A helical minibinder against a gammaproteobacterial PIN-domain protein

The starting design is a 74-residue minibinder whose three helices lie against a predicted nucleic acid-binding protein from Gammaproteobacteria that contains a PIN domain. All structures and outcomes described here come from computation, and none has been tested in an experiment.

Target sequence: MKERSFLDTSVLLATDDTQAPEKQALALALLQAGWASGHAVISTQVLREYFSASTQKLGIPIDLAQRKIELMASQMEVISIDSEDILQAIELNKAQAFSFWEALIIRMAQKSECRVLYSDVIQAERSLAGLQIINPFQSANNSKPS

Starting binder: DDDDDDDDDEERRRRRRFLKFLMELGEDDAEHEIRKFFKELFKGYKSEDEIEEMVKNAKKALRKEAKKLEKEFN

In silico complex, binder last:
């Protein structure tokens, strides 16, 4: 991973999803690459969403989820969300077809100067003010569900 | 003038970088670092045999995704 890349919560949750083993395997490799490169970025929103969904929906033991968060924080940039970030996400939510939560992910990816946002759920036009949104689980052919 | 092609060229270059990234992660040289990370992450939760299976599955998934993306350049 050579570019500053923001990891959305959907990518982290895929690392725990045993119901999608090929996606899980790819997500784990992507997480390792982001961690090893030092070019991966996440926000405190991503960490809160990951902990809640992994332990509540996927049944991940609290200690395992905690260890994954500790490993990410050890070599990834973790950015905090302030009130200006919230206000900017509200403006994006008003102006475009993103939910507020998606808008906040995009805001933090842009604020941290990421070139790429990896997400399984956020979809946008190809050009979003210098930020490219990539679904790492679907090569650039997204015209049909498999 | 080349203005019409700038967005398409940038998109094509981004996809090639992502393809190269997937291919590099799927190489035998990258396997050791993937194994180290999985061992640290799953210490106490996965056996050595389970970790090796996860490493093999990660390499397979990377190569499969790279192959899908590569077909789009043809």
């Amino acid at each position: 991973m050579k570019e500053r890349s923001f990891l959305d919560t959907s990518v982290l949750l895929a690392t725990d999803d045993t119901q999608a083993p090929e996606k899980q395997a790819l997500a784990l490799a992507l997480l390792q690459a982001g961690w090893a490169s030092g070019h991966a970025v996440i926000s405190t929103q991503v960490l809160r969403e990951y902990f809640s969904a992994s332990t509540q929906k996927l049944g991940i033991p609290i200690d395992l989820a905690q260890r994954k968060i500790e490993l990410m924080a050890s070599q990834m940039e973790v950015i905090s969300i302030d009130s200006e970030d919230i206000l900017q996400a509200i403006e994006l939510n008003k102006a475009q077809a993103f939910s507020f939560w998606e808008a906040l992910i995009i805001r933090m990816a842009q604020k941290s100067e990421c070139r790429v946002l990896y997400s399984d759920v956020i979809q946008a036009e190809r050009s979003l003010a210098g930020l490219q949104i990539i679904n790492p689980f679907q090569s650039a052919n997204n015209s049909k569900p498999s | 003038d080349d203005d019409d092609d700038d967005d398409d060229d940038e998109e094509r270059r981004r996809r090639r970088r992502f393809l190269k990234f997937l291919m590099e992660l799927g190489e035998d040289d990258a396997e050791h670092e993937i194994r180290k990370f999985f061992k640290e992450l799953f210490k106490g939760y996965k056996s050595e045999d389970e970790i090796e299976e996860m490493v093999k599955n990660a390499k397979k998934a990377l190569r499969k995704e790279a192959k899908k993306l590569e077909k789009e350049f043809n």

In the binder's first helix, F18 rests on the target's Y118, I134 and P136, while F21 and L25 cover the surface around its A29, L30 and A33. The second helix sets F37, F38, L41 and F42 against target residues including L28, L31, W35, L64 and L71. The third runs past the target's E22 and L26 to the loop carrying S139. Mutations always refer to the binder, and each mutant is compared with the parent sequence, the best design up to that point.

The mutant R17→D, E65→Q comes out ahead in the prediction. In the third helix, E65 had a hydrogen bond to the backbone of target S139. Q65 keeps touching the target's L26, packs against F137 and bonds to the backbone of P136 and Q138, perhaps because an amide can donate hydrogen bonds as well as accept them. D17 looks unfavorable, replacing a salt bridge to target E3 with a like charge, although the binder's R14 takes over that bridge. Neither mutation is tested alone, and both enter the parent sequence.

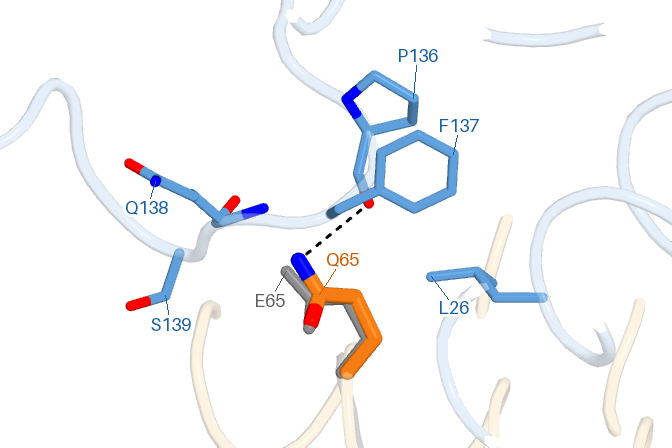
E65→Q beside target L26 and P136 to S139, with the old side chain gray, the new one orange and target residues blue. Dashes in these pictures mark polar contacts in a single prediction; the text goes by what most predictions agree on, which may be fewer bonds.

With L25→F and F42→Y, the mutant comes out far behind in the prediction. F25 keeps the leucine's contacts with target A29 and A33 and adds Q32, while Y42 shifts from target L28 toward K68. The binder's F21 and I34 lose touch with target M1 and Q32, respectively, which suggests that the added bulk displaces neighboring side chains.

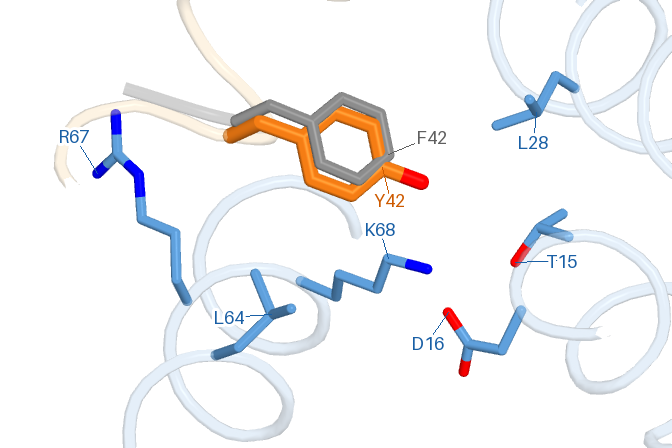
F42→Y with target L28, L64, R67 and K68.

E11→Y, E40→R and F42→Y together finish level in the prediction, so the parent sequence stays. Y11 moves from the target's Q132 to S143, and R40 leans on target L71 as the glutamate did. Here Y42 retains both of the phenylalanine's partners, target L28 and L64, so tyrosine appears tolerable in at least this setting.

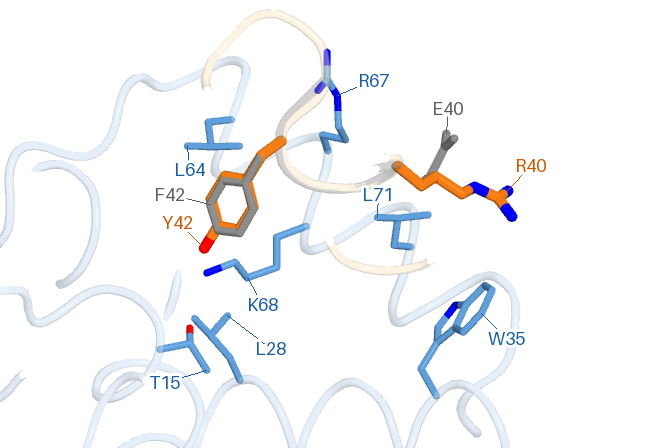
F42→Y and E40→R with target L28, L64, R67, K68 and L71.

The prediction puts L25→P, F37→L, F42→A far behind. No reliable bound arrangement emerges, so new contacts cannot be described. Proline probably disrupts the first helix where leucine met target A29 and A33, and the other mutations remove rings that covered the target's L31, W35, L28 and L64.

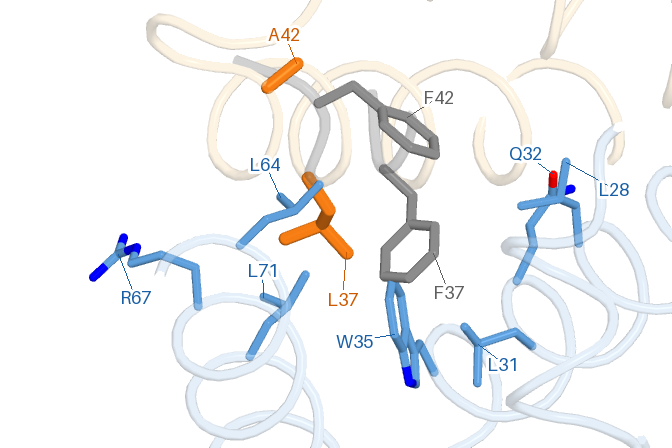
F37→L and F42→A with target L28, L31, Q32, W35 and L64.

D4→N with E10→P makes no real difference in the prediction and is not kept. Binder position 4 has no lasting contact either way, and position 10 only grazes target Q132 before and after. Proline may be easier to accommodate this early in the helix. Losing the salt bridge from binder R14 to target E3 has no evident cost.

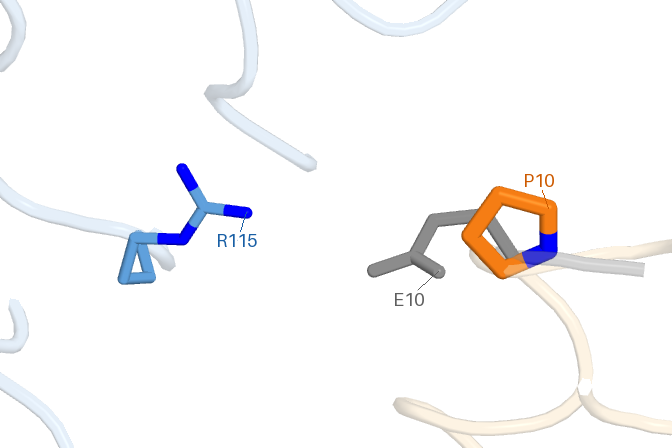
E10→P near target R115.

L41→M with F42→R comes out far behind in the prediction, and the model cannot place the binder with confidence. L41 had packed against target K68 and L71, and F42 against L28 and L64. Arginine plausibly suits those leucines poorly, especially near the target's positive R67 and K68, though the methionine may contribute.

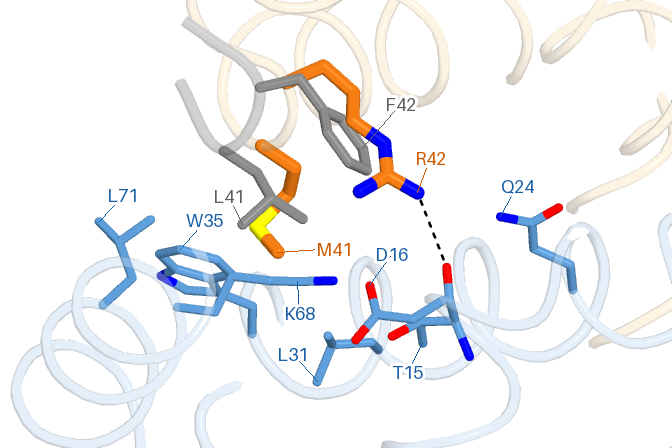
L41→M and F42→R with target L31, W35, K68 and L71.

For D4→R, A61→M and K68→N, the predicted result is a tie, and the parent sequence is unchanged. M61 adds target E22 to the alanine's contacts with A25 and L26, but the binder's K64 stops packing on E22, so one contact may simply replace another. Binder positions 4 and 68 remain peripheral.

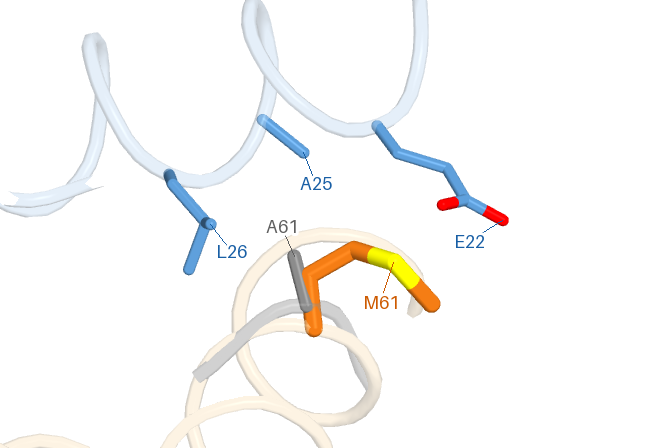
A61→M with target E22, A25 and L26.

The mutant E11→L, F42→Y, Q65→N falls behind in the prediction. L11 only brushes target Q132, while Y42 keeps target L28 and L64 and gains a hydrogen bond to K68. N65 bonds to target E22 and no longer to the backbone of P136 and Q138. Asparagine, one carbon shorter than glutamine, may be unable to reach that loop.

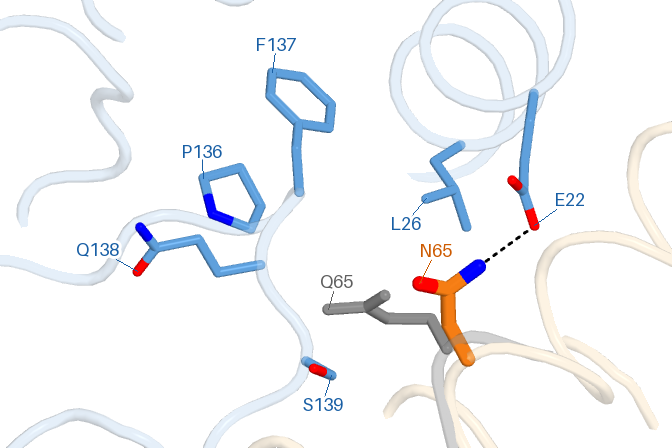
Q65→N with target E22, L26 and P136 to S139.

D3→N, D4→G and L22→F leave the design far behind in the prediction. The first two lie in the binder's N-terminal tail, with no steady target contact. F22 packs on target L26, which the leucine only skimmed, while the binder's A61 loses target A25. Crowding between the binder's helices is possible, but the contacts do not explain so large a drop.

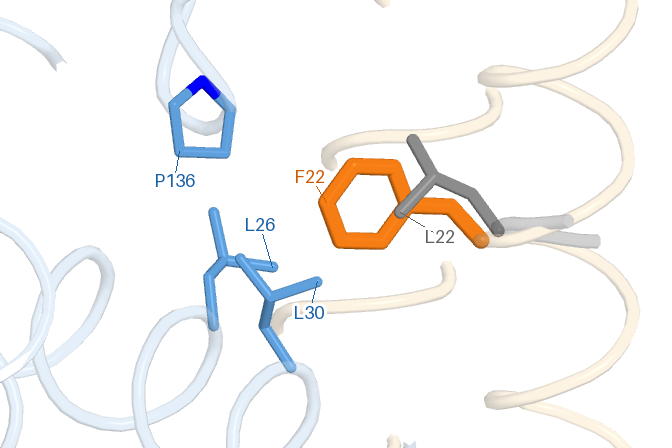
L22→F with target L26, L30 and P136.

Combining F21→V, E33→Y and F42→Y also comes out far behind in the prediction. F21 spanned the target's M1, L30 and A33, whereas V21 hardly reaches M1, and the binder's L25 loses target A29. Binder position 33 stays marginal, and Y42 keeps its leucine partners. The hydrophobic surface left uncovered by valine is the likeliest cause.

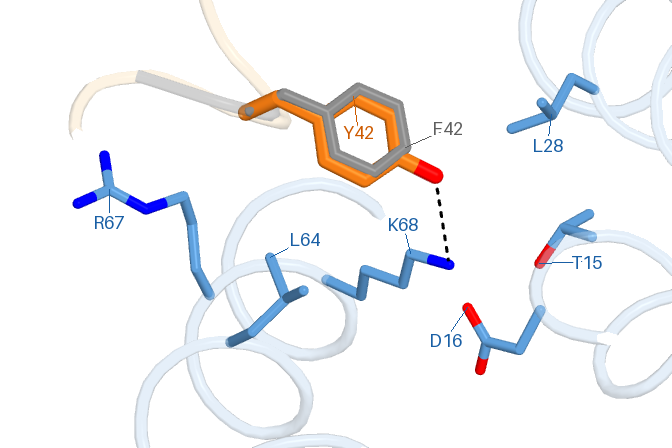
F42→Y with target L28, L64, R67 and K68.

In the prediction, F42→H with E72→Y trails by a wide margin. H42 loses target L64 and only brushes L28 and K68, while Y72 gives up the glutamate's faint contact with target S139 and A140. A smaller, more polar ring seems a poor substitute for phenylalanine against the leucines.

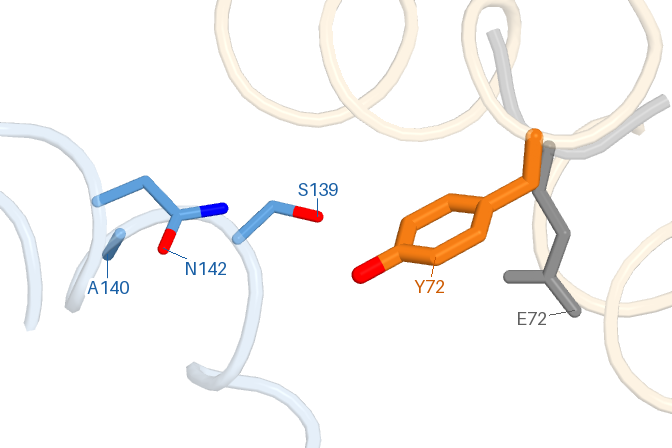
E72→Y near target S139, A140 and N142.

The mutant D4→R, Q65→F, E72→T comes out well behind in the prediction. R4 stays clear of the target, and T72 touches target A140. F65 lies along the target's L26 and P136 to S139, but its side chain cannot make the glutamine's hydrogen bonds. Together with the asparagine result, this suggests that the loop needs a polar group with enough reach.

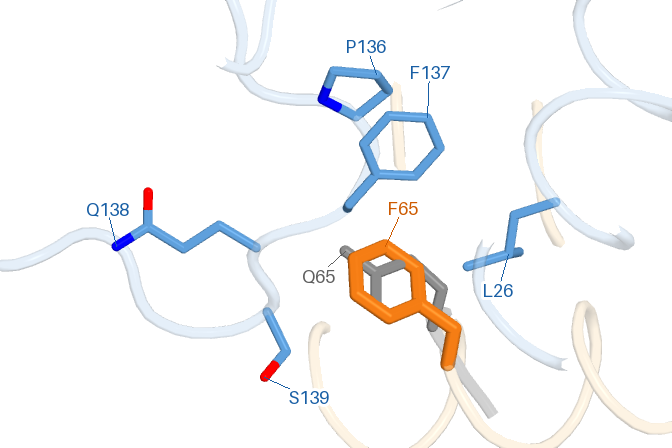
Q65→F with target L26 and P136 to S139.

F37→L with K68→E lands far behind in the prediction. L37 keeps target Q32 and W35 but trades L31 for L28, and E68 only skirts the target's A140 and N141. Along the second helix, binder I34, L41 and F42 lose target Q32, L71 and L64, respectively. The ring at position 37 may therefore help seat the whole helix.

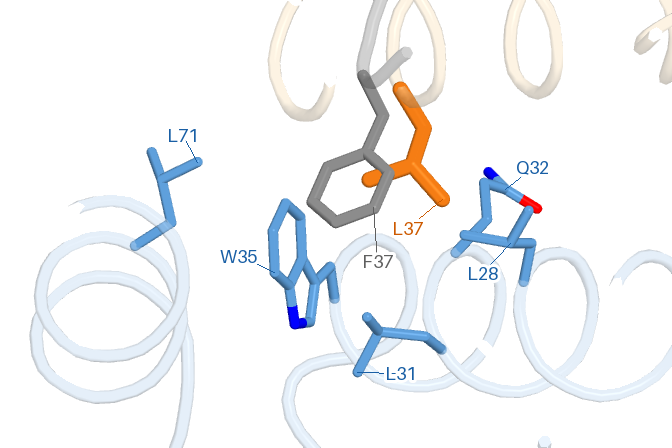
F37→L with target L28, L31, Q32, W35 and L71.

The prediction places D7→L, F18→E, K64→M far behind. L7 has no steady contact, and M64 forfeits the salt bridge to target E22. E18 loses target Y118 and scarcely meets I134 and P136. Putting a charge against this hydrophobic patch is probably costly, although the lost bridge could also matter.

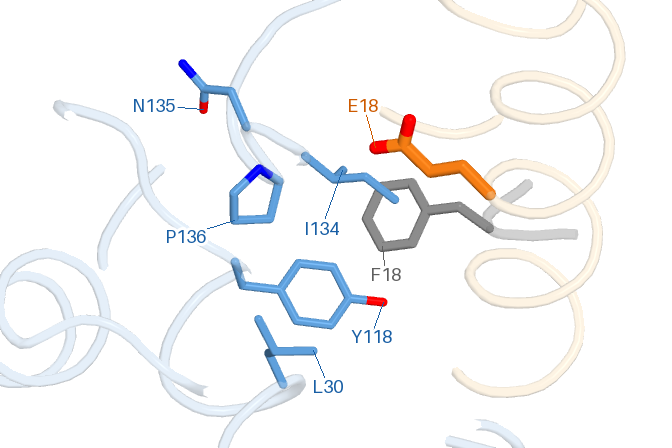
F18→E with target L30, Y118, I134 and P136.

F18→M with F21→E likewise comes out far behind in the prediction. M18 holds target Y118 and P136 but loses I134. E21 forms a hydrogen bond to the backbone of target M1 while abandoning L30 and A33. A new polar bond apparently cannot replace the coverage of the two rings.

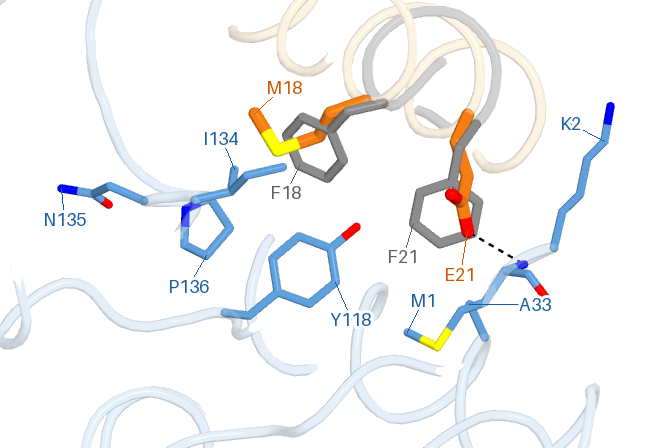
F18→M and F21→E with target M1, A33, Y118, I134 and P136.

With E11→Y, R14→A and A58→I, the mutant comes out ahead in the prediction and becomes the parent sequence. Position 11 goes from packing on target Q132 to a backbone hydrogen bond with it. A14 still touches Q132, shedding both a salt bridge to target E3 and a like-charge approach to R115. In the third helix, A58 only grazed target A25 and A29, whereas I58 packs on both and on L28. The binder's M54 also gains target L28 as F42 loses it. Fuller hydrophobic packing and less repulsion may both help, but no mutant separates them.

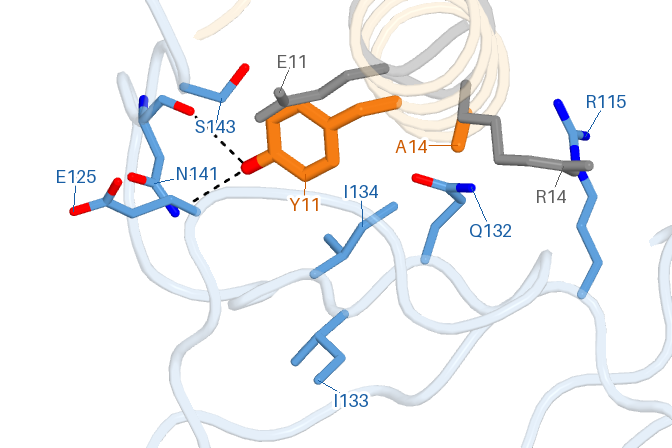
R14→A and E11→Y with target R115, Q132, I134 and S143.

This design, carrying E11→Y, R14→A, R17→D, A58→I and E65→Q, is the best overall. It comes out far ahead of the start in the prediction, with a confidently modelled interface.

Final binder: DDDDDDDDDEYRRARRDFLKFLMELGEDDAEHEIRKFFKELFKGYKSEDEIEEMVKNIKKALRKQAKKLEKEFN

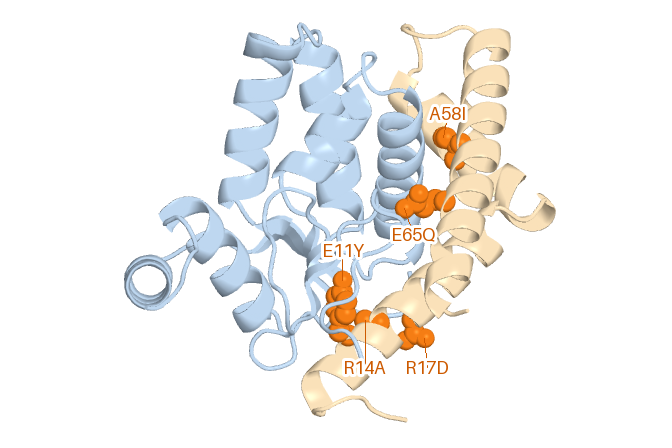
The final complex, with the target pale blue, the binder pale orange and side chains that differ from the start as orange spheres.

The predictions favor broad hydrophobic coverage of this target, with the caveat that every inference rests on combined mutations. Binder positions 18 and 21 prefer phenylalanine, against the target's Y118, I134 and P136 and its M1, L30 and A33, respectively. Position 37 prefers the same ring against target L31 and W35, and position 42 a large aromatic against target L64, with tyrosine sometimes tolerated. Leucines at 25 and 41 and isoleucine at 58 complete the packing. At the edge, the favored design has glutamine at 65 for the target's P136 and Q138 backbone, lysine at 64 for target E22, and a small neutral residue at 14. The predictions argue against shrinking or charging the four phenylalanines, adding bulk at 22 or 25, placing proline within the contacting stretch of a helix, and giving up the hydrogen bonds of Q65.